Substitutions in a nanobody against a DUF2922 domain-containing protein

The target is a DUF2922 domain-containing protein from Lactobacillales: MTHHTFVEKKLHLRFKGSDRKTKNLIISRPKDKLKKDSANIAMESIIGAKLFEKDGVQLYEGRRDAYYKTRRVDVFL

The starting nanobody, numbered sequentially along its chain, is: QLQLVESGGGLVQAGGSMRLSCAASRNVDFNVAGWHRQAPGKQRELVAKIVDGRINYADSVKGRFTISRDNTKNTVYLQMNSLKVEDTAVYYCVALSYDLVYAYWGQGTQVTVSS

In silico complex, binder last:
Amino acid sequence: MTHHTFVEKKLHLRFKGSDRKTKNLIISRPKDKLKKDSANIAMESIIGAKLFEKDGVQLYEGRRDAYYKTRRVDVFL
Amino acid sequence: QLQLVESGGGLVQAGGSMRLSCAASRNVDFNVAGWHRQAPGKQRELVAKIVDGRINYADSVKGRFTISRDNTKNTVYLQMNSLKVEDTAVYYCVALSYDLVYAYWGQGTQVTVSS
Repeated sequence: MTHHTFVEKKLHLRFKGSDRKTKNLIISRPKDKLKKDSANIAMESIIGAKLFEKDGVQLYEGRRDAYYKTRRVDVFL
Repeated sequence: QLQLVESGGGLVQAGGSMRLSCAASRNVDFNVAGWHRQAPGKQRELVAKIVDGRINYADSVKGRFTISRDNTKNTVYLQMNSLKVEDTAVYYCVALSYDLVYAYWGQGTQVTVSS
């Protein structure tokens, strides 16, 4: 019998768009766990890059929050 | 310490061509990249971008400029053809790696188009 654990951890960065709606940027394989201050700096750098405009909407205009979402599957048989 | 280094700028006559390069200081998979420019007395504007493989251009450069990326060399290019005096600006590259969760900027390279 082989136990096998699958863990998938994604970083969710939530922004406010110029249309006042929440926009998610999901990082599937973040290299390091971001601390609060580092996450704020990273999100501000993304806002300042202004690369994410679609149909007249700036997708990432302001910060809302950041969180990790973890999915764990334990396969035991 | 990740750095972006632009090269290829300089003086060119109107109607000419120029290719800008933006290279990362180490091997990083950039998912998003773009070029901004800032002409004297004007606001910085986005010129071209690649966002997860999708390419877009500002209307003022469409058909004349081409952005591309060399995945094997961590380099982003801007090919500028049919240059006009109004293309004169400092050109800045910007790139984002989702692995690093950070947008990086180059120092800028001057492009001057003379009539």

All structures and outcomes here come from computational prediction, and none has been measured in an experiment.

The first mutant combines V32Y and V101G, and its predicted affinity for the target falls. In the parent sequence, Val32 in CDR1 rests against target Leu51 and Phe52, while Val101 in CDR3 meets target Leu11, Ile27 and Leu34. The mutant cannot be placed reliably on the target. Tyrosine may crowd the first hydrophobic patch and glycine may leave the second uncovered, but their effects cannot be separated.

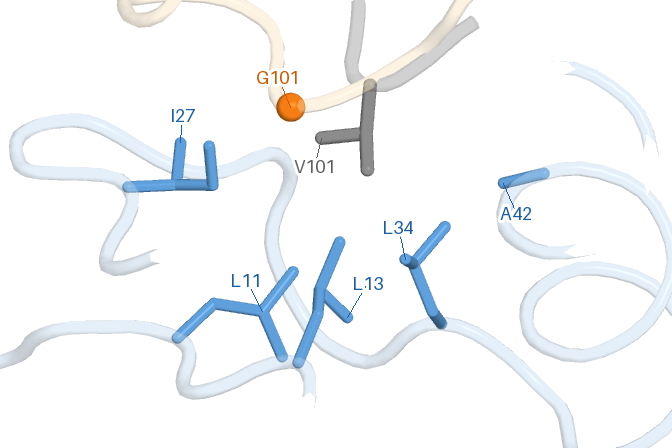
V101G is shown with the old side chain in gray, the new residue in orange, and target Leu11, Leu13, Ile27, Leu34 and Ala42 in blue. Only one of the repeated predictions is pictured each time, with dashes for its possible hydrogen bonds; the text goes by what most predictions agree on, which may be fewer bonds.

The binding prediction for A33Y is a gain. This CDR1 position only grazes target Leu51, whether it holds alanine or tyrosine, so the contacts do not explain the improvement. Tyr33 joins the parent sequence.

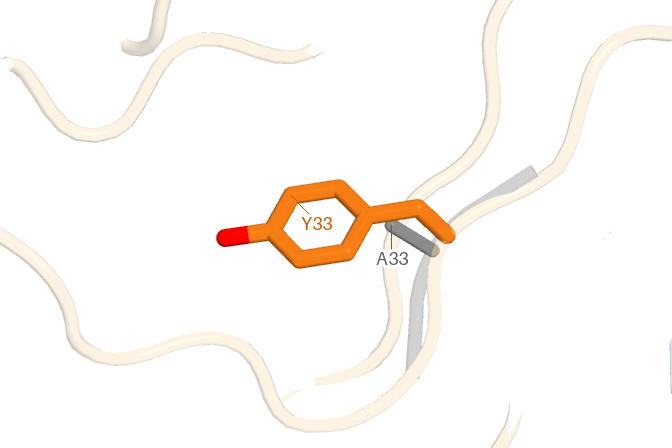
A33Y is shown with no target residue near enough to draw.

Introduced into the parent sequence, V101M produces a gain in predicted binding. Valine here reaches target Leu11 and Ile27, and methionine extends that reach to Leu13, Leu34 and Ala42. A longer, flexible side chain plausibly fills this hydrophobic pocket better. Elsewhere, binder His36 picks up target Lys50, while binder Lys49 loses its packing against target Leu51, and binder Tyr102 lets go of target Ile41 and Ala42. Met101 is carried forward.

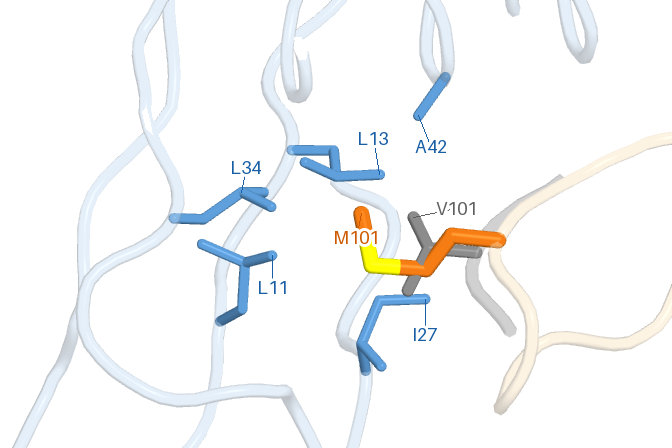
V101M is shown among target Leu11, Leu13, Ile27, Leu34 and Ala42.

With A103G, modelled affinity falls sharply. Ala103 in CDR3 hydrogen-bonds through its backbone to Ser45 on a target helix, and the mutant has no dependable binding position. Glycine could make the same bond, so the likelier cost is the missing methyl group or a floppier backbone.

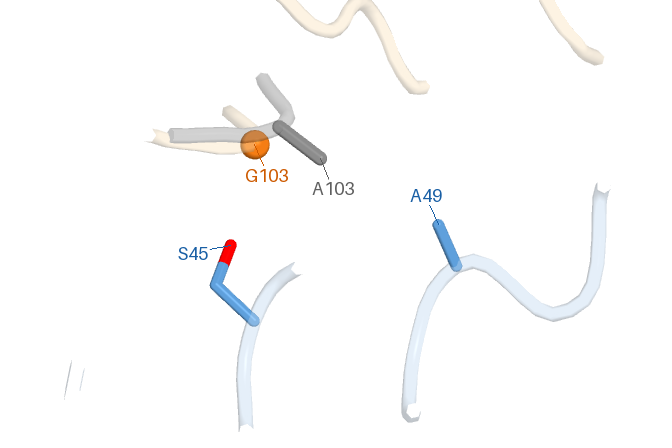
A103G is shown beside target Ser45 and Ala49.

The computed result for V51I with M101F is a large loss of binding. Binder Val51, in CDR2, lies against target Phe52 in the parent sequence, and Met101 occupies the hydrophobic pocket. Both replacements keep the nonpolar character and add bulk, but no trustworthy complex emerges to show which causes trouble.

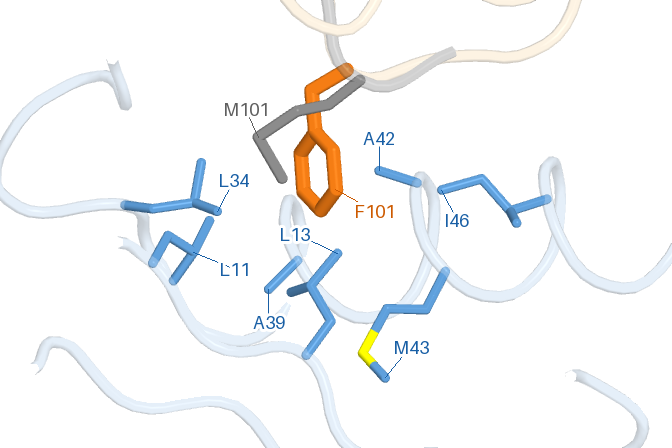
M101F is shown with nearby target residues, including Leu11, Leu13, Leu34 and Ala42.

Made alone in the parent sequence, M101F produces a large loss in predicted binding. Methionine's contacts with the pocket give way to an uncertain placement of the whole binder. Phenylalanine is thus enough to do the damage without V51I, probably because a rigid ring cannot fit where a flexible chain can.

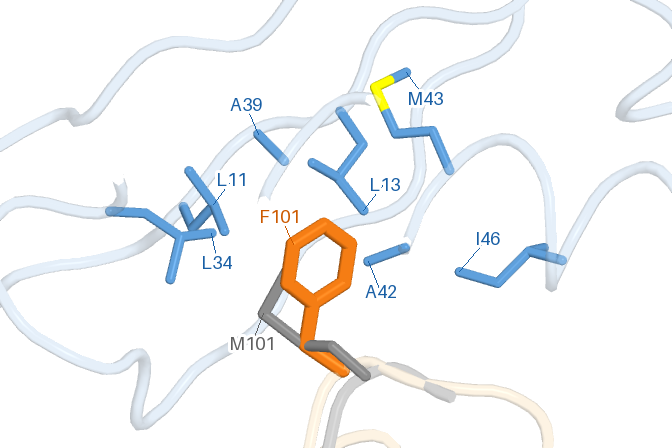
M101F is shown among target Leu11, Leu13, Leu34, Ala39, Ala42, Met43 and Ile46.

The binder is next modified through V51E and M101V, and its predicted affinity rises. Binder Glu51 only brushes target Phe52, where valine sits snugly, and Val101 keeps the pocket contacts except for target Leu13. Binder Leu46 and Lys49 gain packing against target Leu51, and Tyr102 regains target Ile41. The hydrogen bond from binder Lys49 to the backbone of target Glu53 disappears, as does a salt bridge between binder Asp99 and target Arg29.

Both substitutions enter the parent sequence. Because position 101 is valine again, this design differs from the lower-ranked A33Y mutant only by V51E, which points to glutamate as the helpful change. Its slight contact with the target does not explain why.

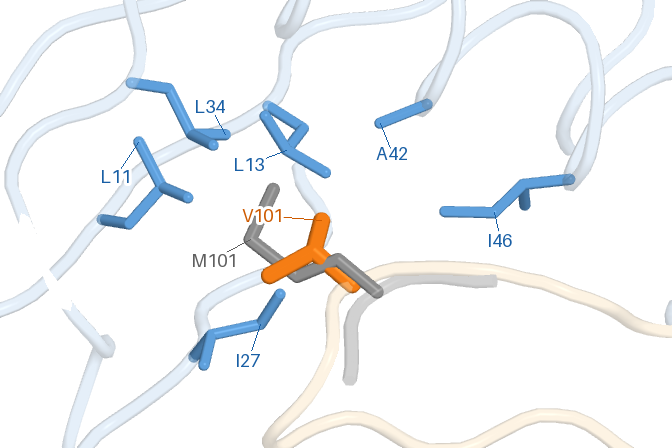
M101V is shown among target Leu11, Leu13, Ile27, Leu34, Ala42 and Ile46.

The binding prediction for Y102N is a large loss. Tyr102 in CDR3 lies across Ile41, Ala42 and Ser45 of the target helix, whereas asparagine offers only a hydrogen bond to Ser45. That small polar contact seems a poor exchange for the surface an aromatic ring covers.

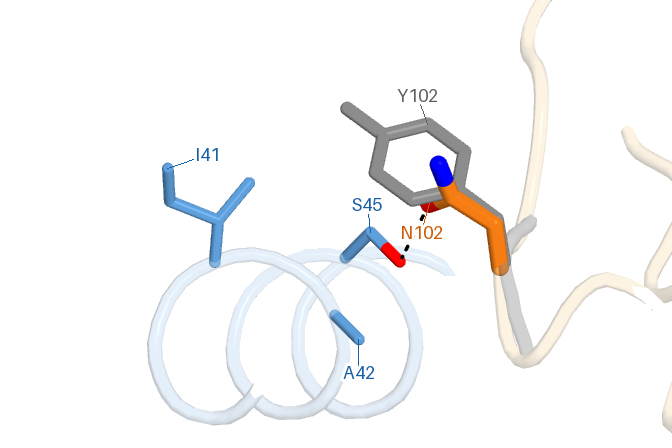
Y102N is shown beside target Ile41, Ala42 and Ser45.

Placed in the parent sequence, L100W produces a loss in modelled binding. Leu100 in CDR3 only skims target Lys31, and tryptophan finds no consistent partner on the target. So little contact changes that the cause is unclear, though the large ring might disturb the loop.

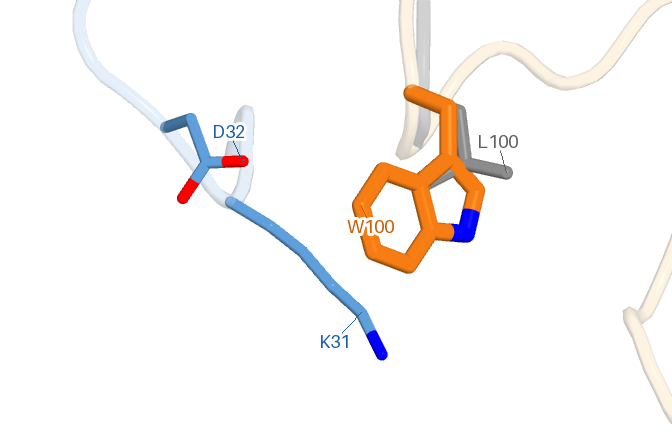
L100W is shown near target Lys31 and Asp32.

When Y102N and A103M are made together, expected affinity falls steeply. The original tyrosine and alanine both sit on the target helix around Ser45, and the mutant has no convincing docked arrangement. Y102N is already very costly alone, so this says little about methionine at position 103.

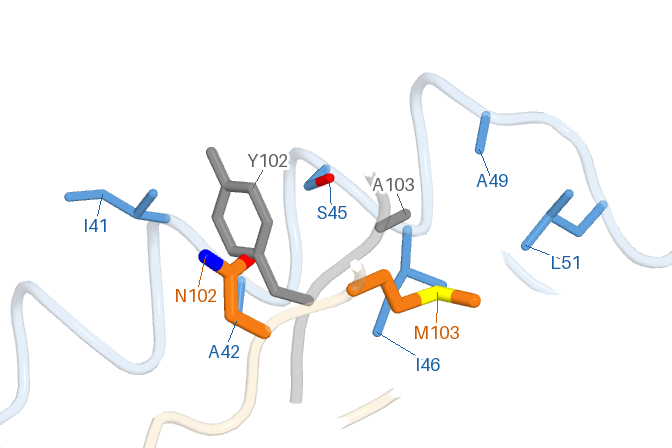
Y102N and A103M are shown with target Ile41, Ala42, Ser45, Ile46, Ala49 and Leu51.

For V32M with V101W, the prediction is a large loss of binding. In the parent sequence, Val32 meets target Leu51 and Phe52, and Val101 nestles among target Leu11, Ile27, Leu34 and Ala42. The mutant's contacts are too uncertain to read. Tryptophan overfilling the pocket would agree with the phenylalanine result, but V32M may contribute.

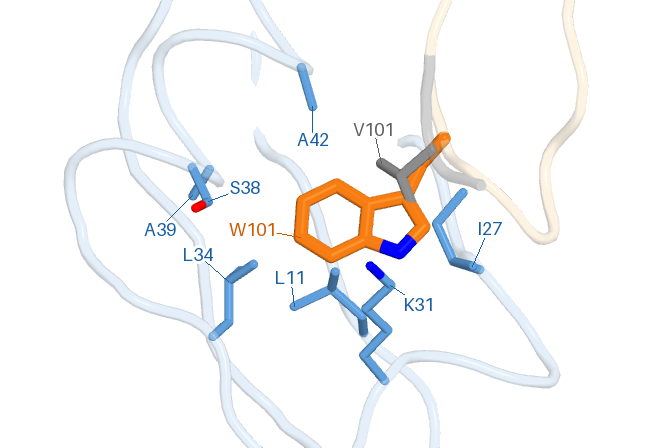
V101W is shown with nearby target residues, including Leu11, Ile27, Leu34 and Ala42.

Introduced into the parent sequence, V101S greatly weakens predicted binding. Valine's fit in the pocket is replaced by no well-defined complex. Serine is smaller and polar, so it would probably leave a gap and put a hydroxyl among side chains that cannot hydrogen-bond with it.

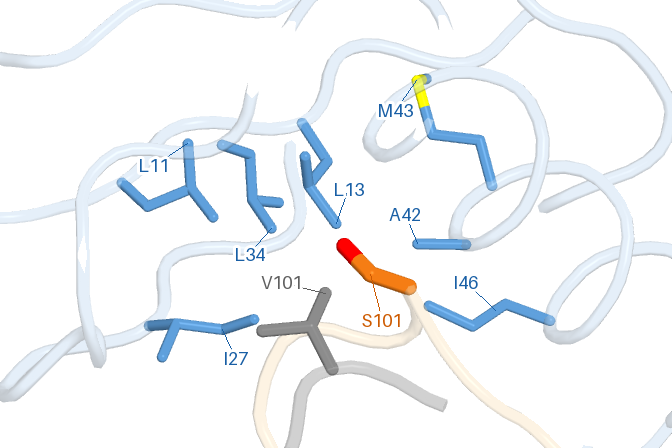
V101S is laid onto the earlier design's pose, among target residues including Leu11, Leu13, Ile27, Leu34 and Ala42.

With V101P, computed affinity drops a long way. Valine occupies the pocket, but the proline mutant cannot be positioned with confidence. Proline is nonpolar and close to valine in size, which suggests that backbone shape matters too: its ring restricts the loop and removes an amide hydrogen.

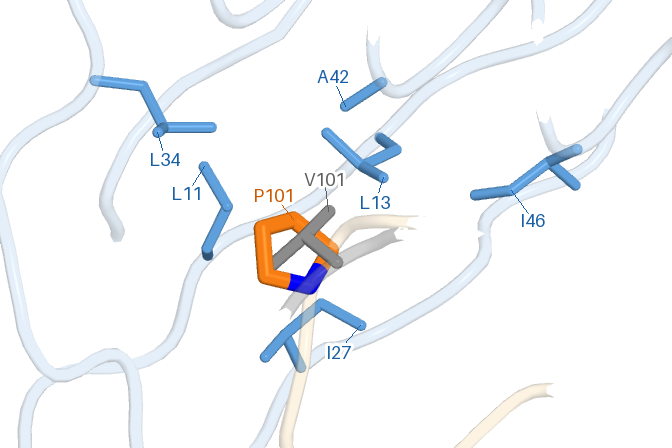
V101P is shown among target Leu11, Leu13, Ile27, Leu34, Ala42 and Ile46.

The modelled outcome for E51V with Y102R is a large loss of binding. Binder Val51 settles back against target Phe52, but Arg102 hardly reaches the stretch of helix that tyrosine covers. Binder Leu46 also loses target Leu51, and binder Tyr98 loses target Leu25. Either substitution could be responsible, since one undoes a favorable change and the other removes the aromatic ring.

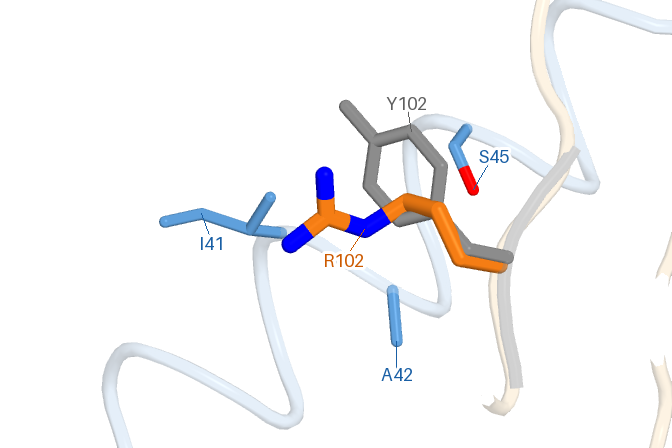
Y102R is shown beside target Ile41, Ala42 and Ser45.

Made in the parent sequence, E51I produces a large loss in predicted binding. Isoleucine presses against target Phe52, which glutamate scarcely meets, but binder Tyr98 loses target Leu25 and binder Val101 loses target Ala42. Valine and isoleucine at position 51 both make closer contact than glutamate and both rank lower. Packing here may shift the binder at the expense of CDR3.

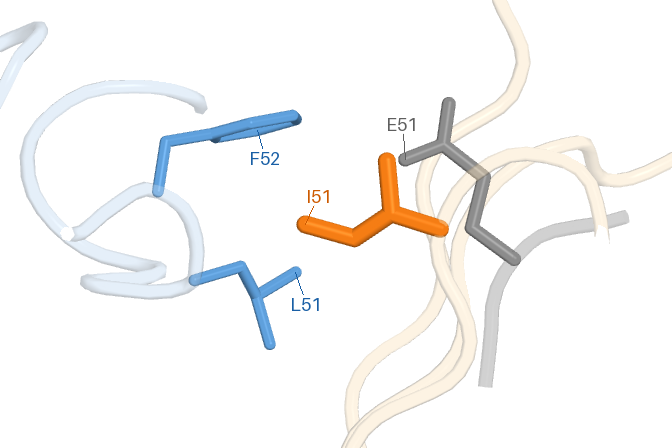
E51I is shown next to target Leu51 and Phe52.

The binder is modified through A103T, and its expected affinity falls sharply. Threonine keeps alanine's backbone hydrogen bond and packing with target Ser45, adds hydrogen bonding to that residue, and reaches target Ile46 and Ala49. These richer contacts do not account for the loss. Taken with A103G, the result suggests a tight site suited to a methyl group.

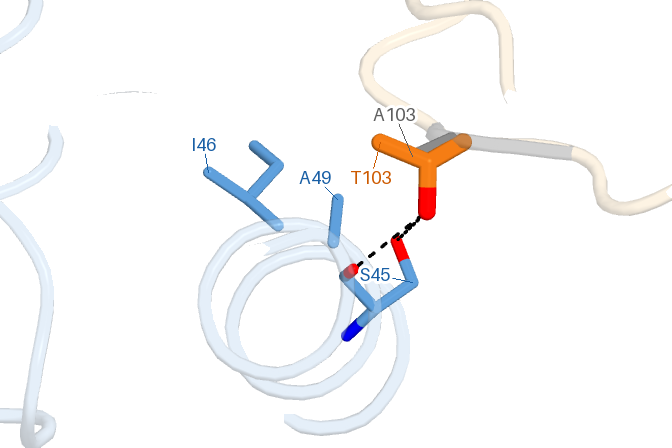
A103T is shown beside target Ser45, Ile46 and Ala49.

The binding prediction for K49V is a large loss. Binder Lys49 in CDR2 both leans on target Leu51 and hydrogen-bonds to its backbone. Valine keeps the packing, but its side chain cannot donate that bond. Binder His36 and Leu46 also lose their packing against target Lys50 and Leu51, respectively, so lysine may help hold this target loop against the framework.

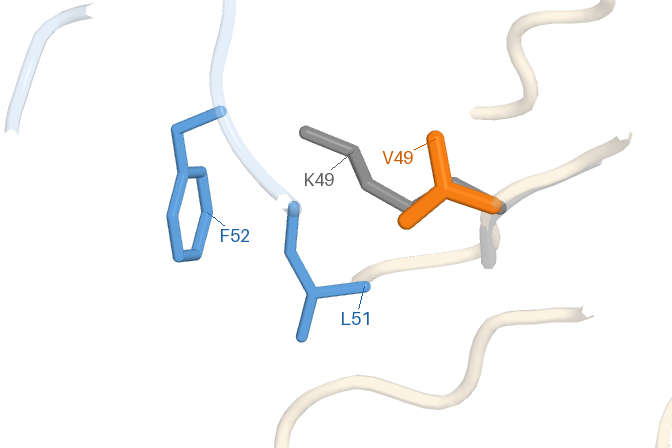
K49V is shown next to target Leu51 and Phe52.

Introduced together, L100E and Y102F produce essentially no net change in predicted binding. Binder Glu100 turns leucine's glancing contact with target Lys31 into a salt bridge, and Phe102 covers target Ile41, Ala42 and Ser45 as tyrosine does. The hydroxyl may be dispensable and the salt bridge worth little, or the effects may cancel. The parent sequence stays as it is.

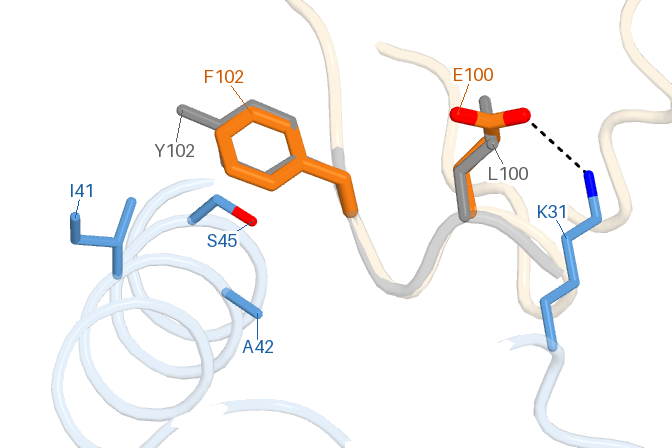
L100E and Y102F are shown with target Lys31, Ile41, Ala42 and Ser45.

The best design overall carries A33Y and V51E. It ranks far above the start in predicted binding, and its interface is modelled with moderate confidence. Its sequence is: QLQLVESGGGLVQAGGSMRLSCAASRNVDFNVYGWHRQAPGKQRELVAKIEDGRINYADSVKGRFTISRDNTKNTVYLQMNSLKVEDTAVYYCVALSYDLVYAYWGQGTQVTVSS

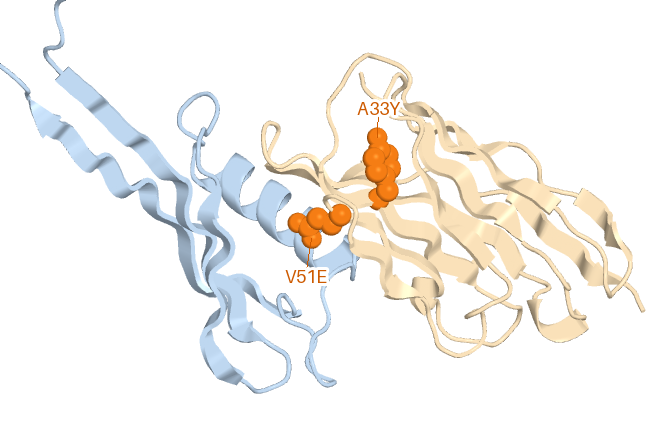
The whole final complex is shown with the target in pale blue, the binder in pale orange, and side chains that differ from the start as orange spheres.

The predictions favor a binder whose CDR3 fits closely against the target's hydrophobic pocket and neighboring helix. Binder position 101 wants a moderately sized nonpolar side chain, valine or methionine, and does poorly with phenylalanine, serine or proline. Position 102 favors an aromatic ring over target Ile41, Ala42 and Ser45, and position 103 favors alanine over both glycine and threonine. Tryptophan is best avoided at position 100.

At the target loop bearing Leu51 and Phe52, the predictions favor binder Lys49 with its hydrogen bond to the target backbone, along with Tyr33 and Glu51, although those two make little direct contact. Branched hydrophobic residues at binder position 51 fare worse. Binder Val32, His36, Leu46, Val94, Leu96, Tyr98 and Trp105 complete the largely nonpolar modelled interface, but none is varied alone, so their preferences remain open. Avoid choosing a substitution only because it adds contacts, since on this target extra packing or hydrogen bonds can come with much weaker predicted binding.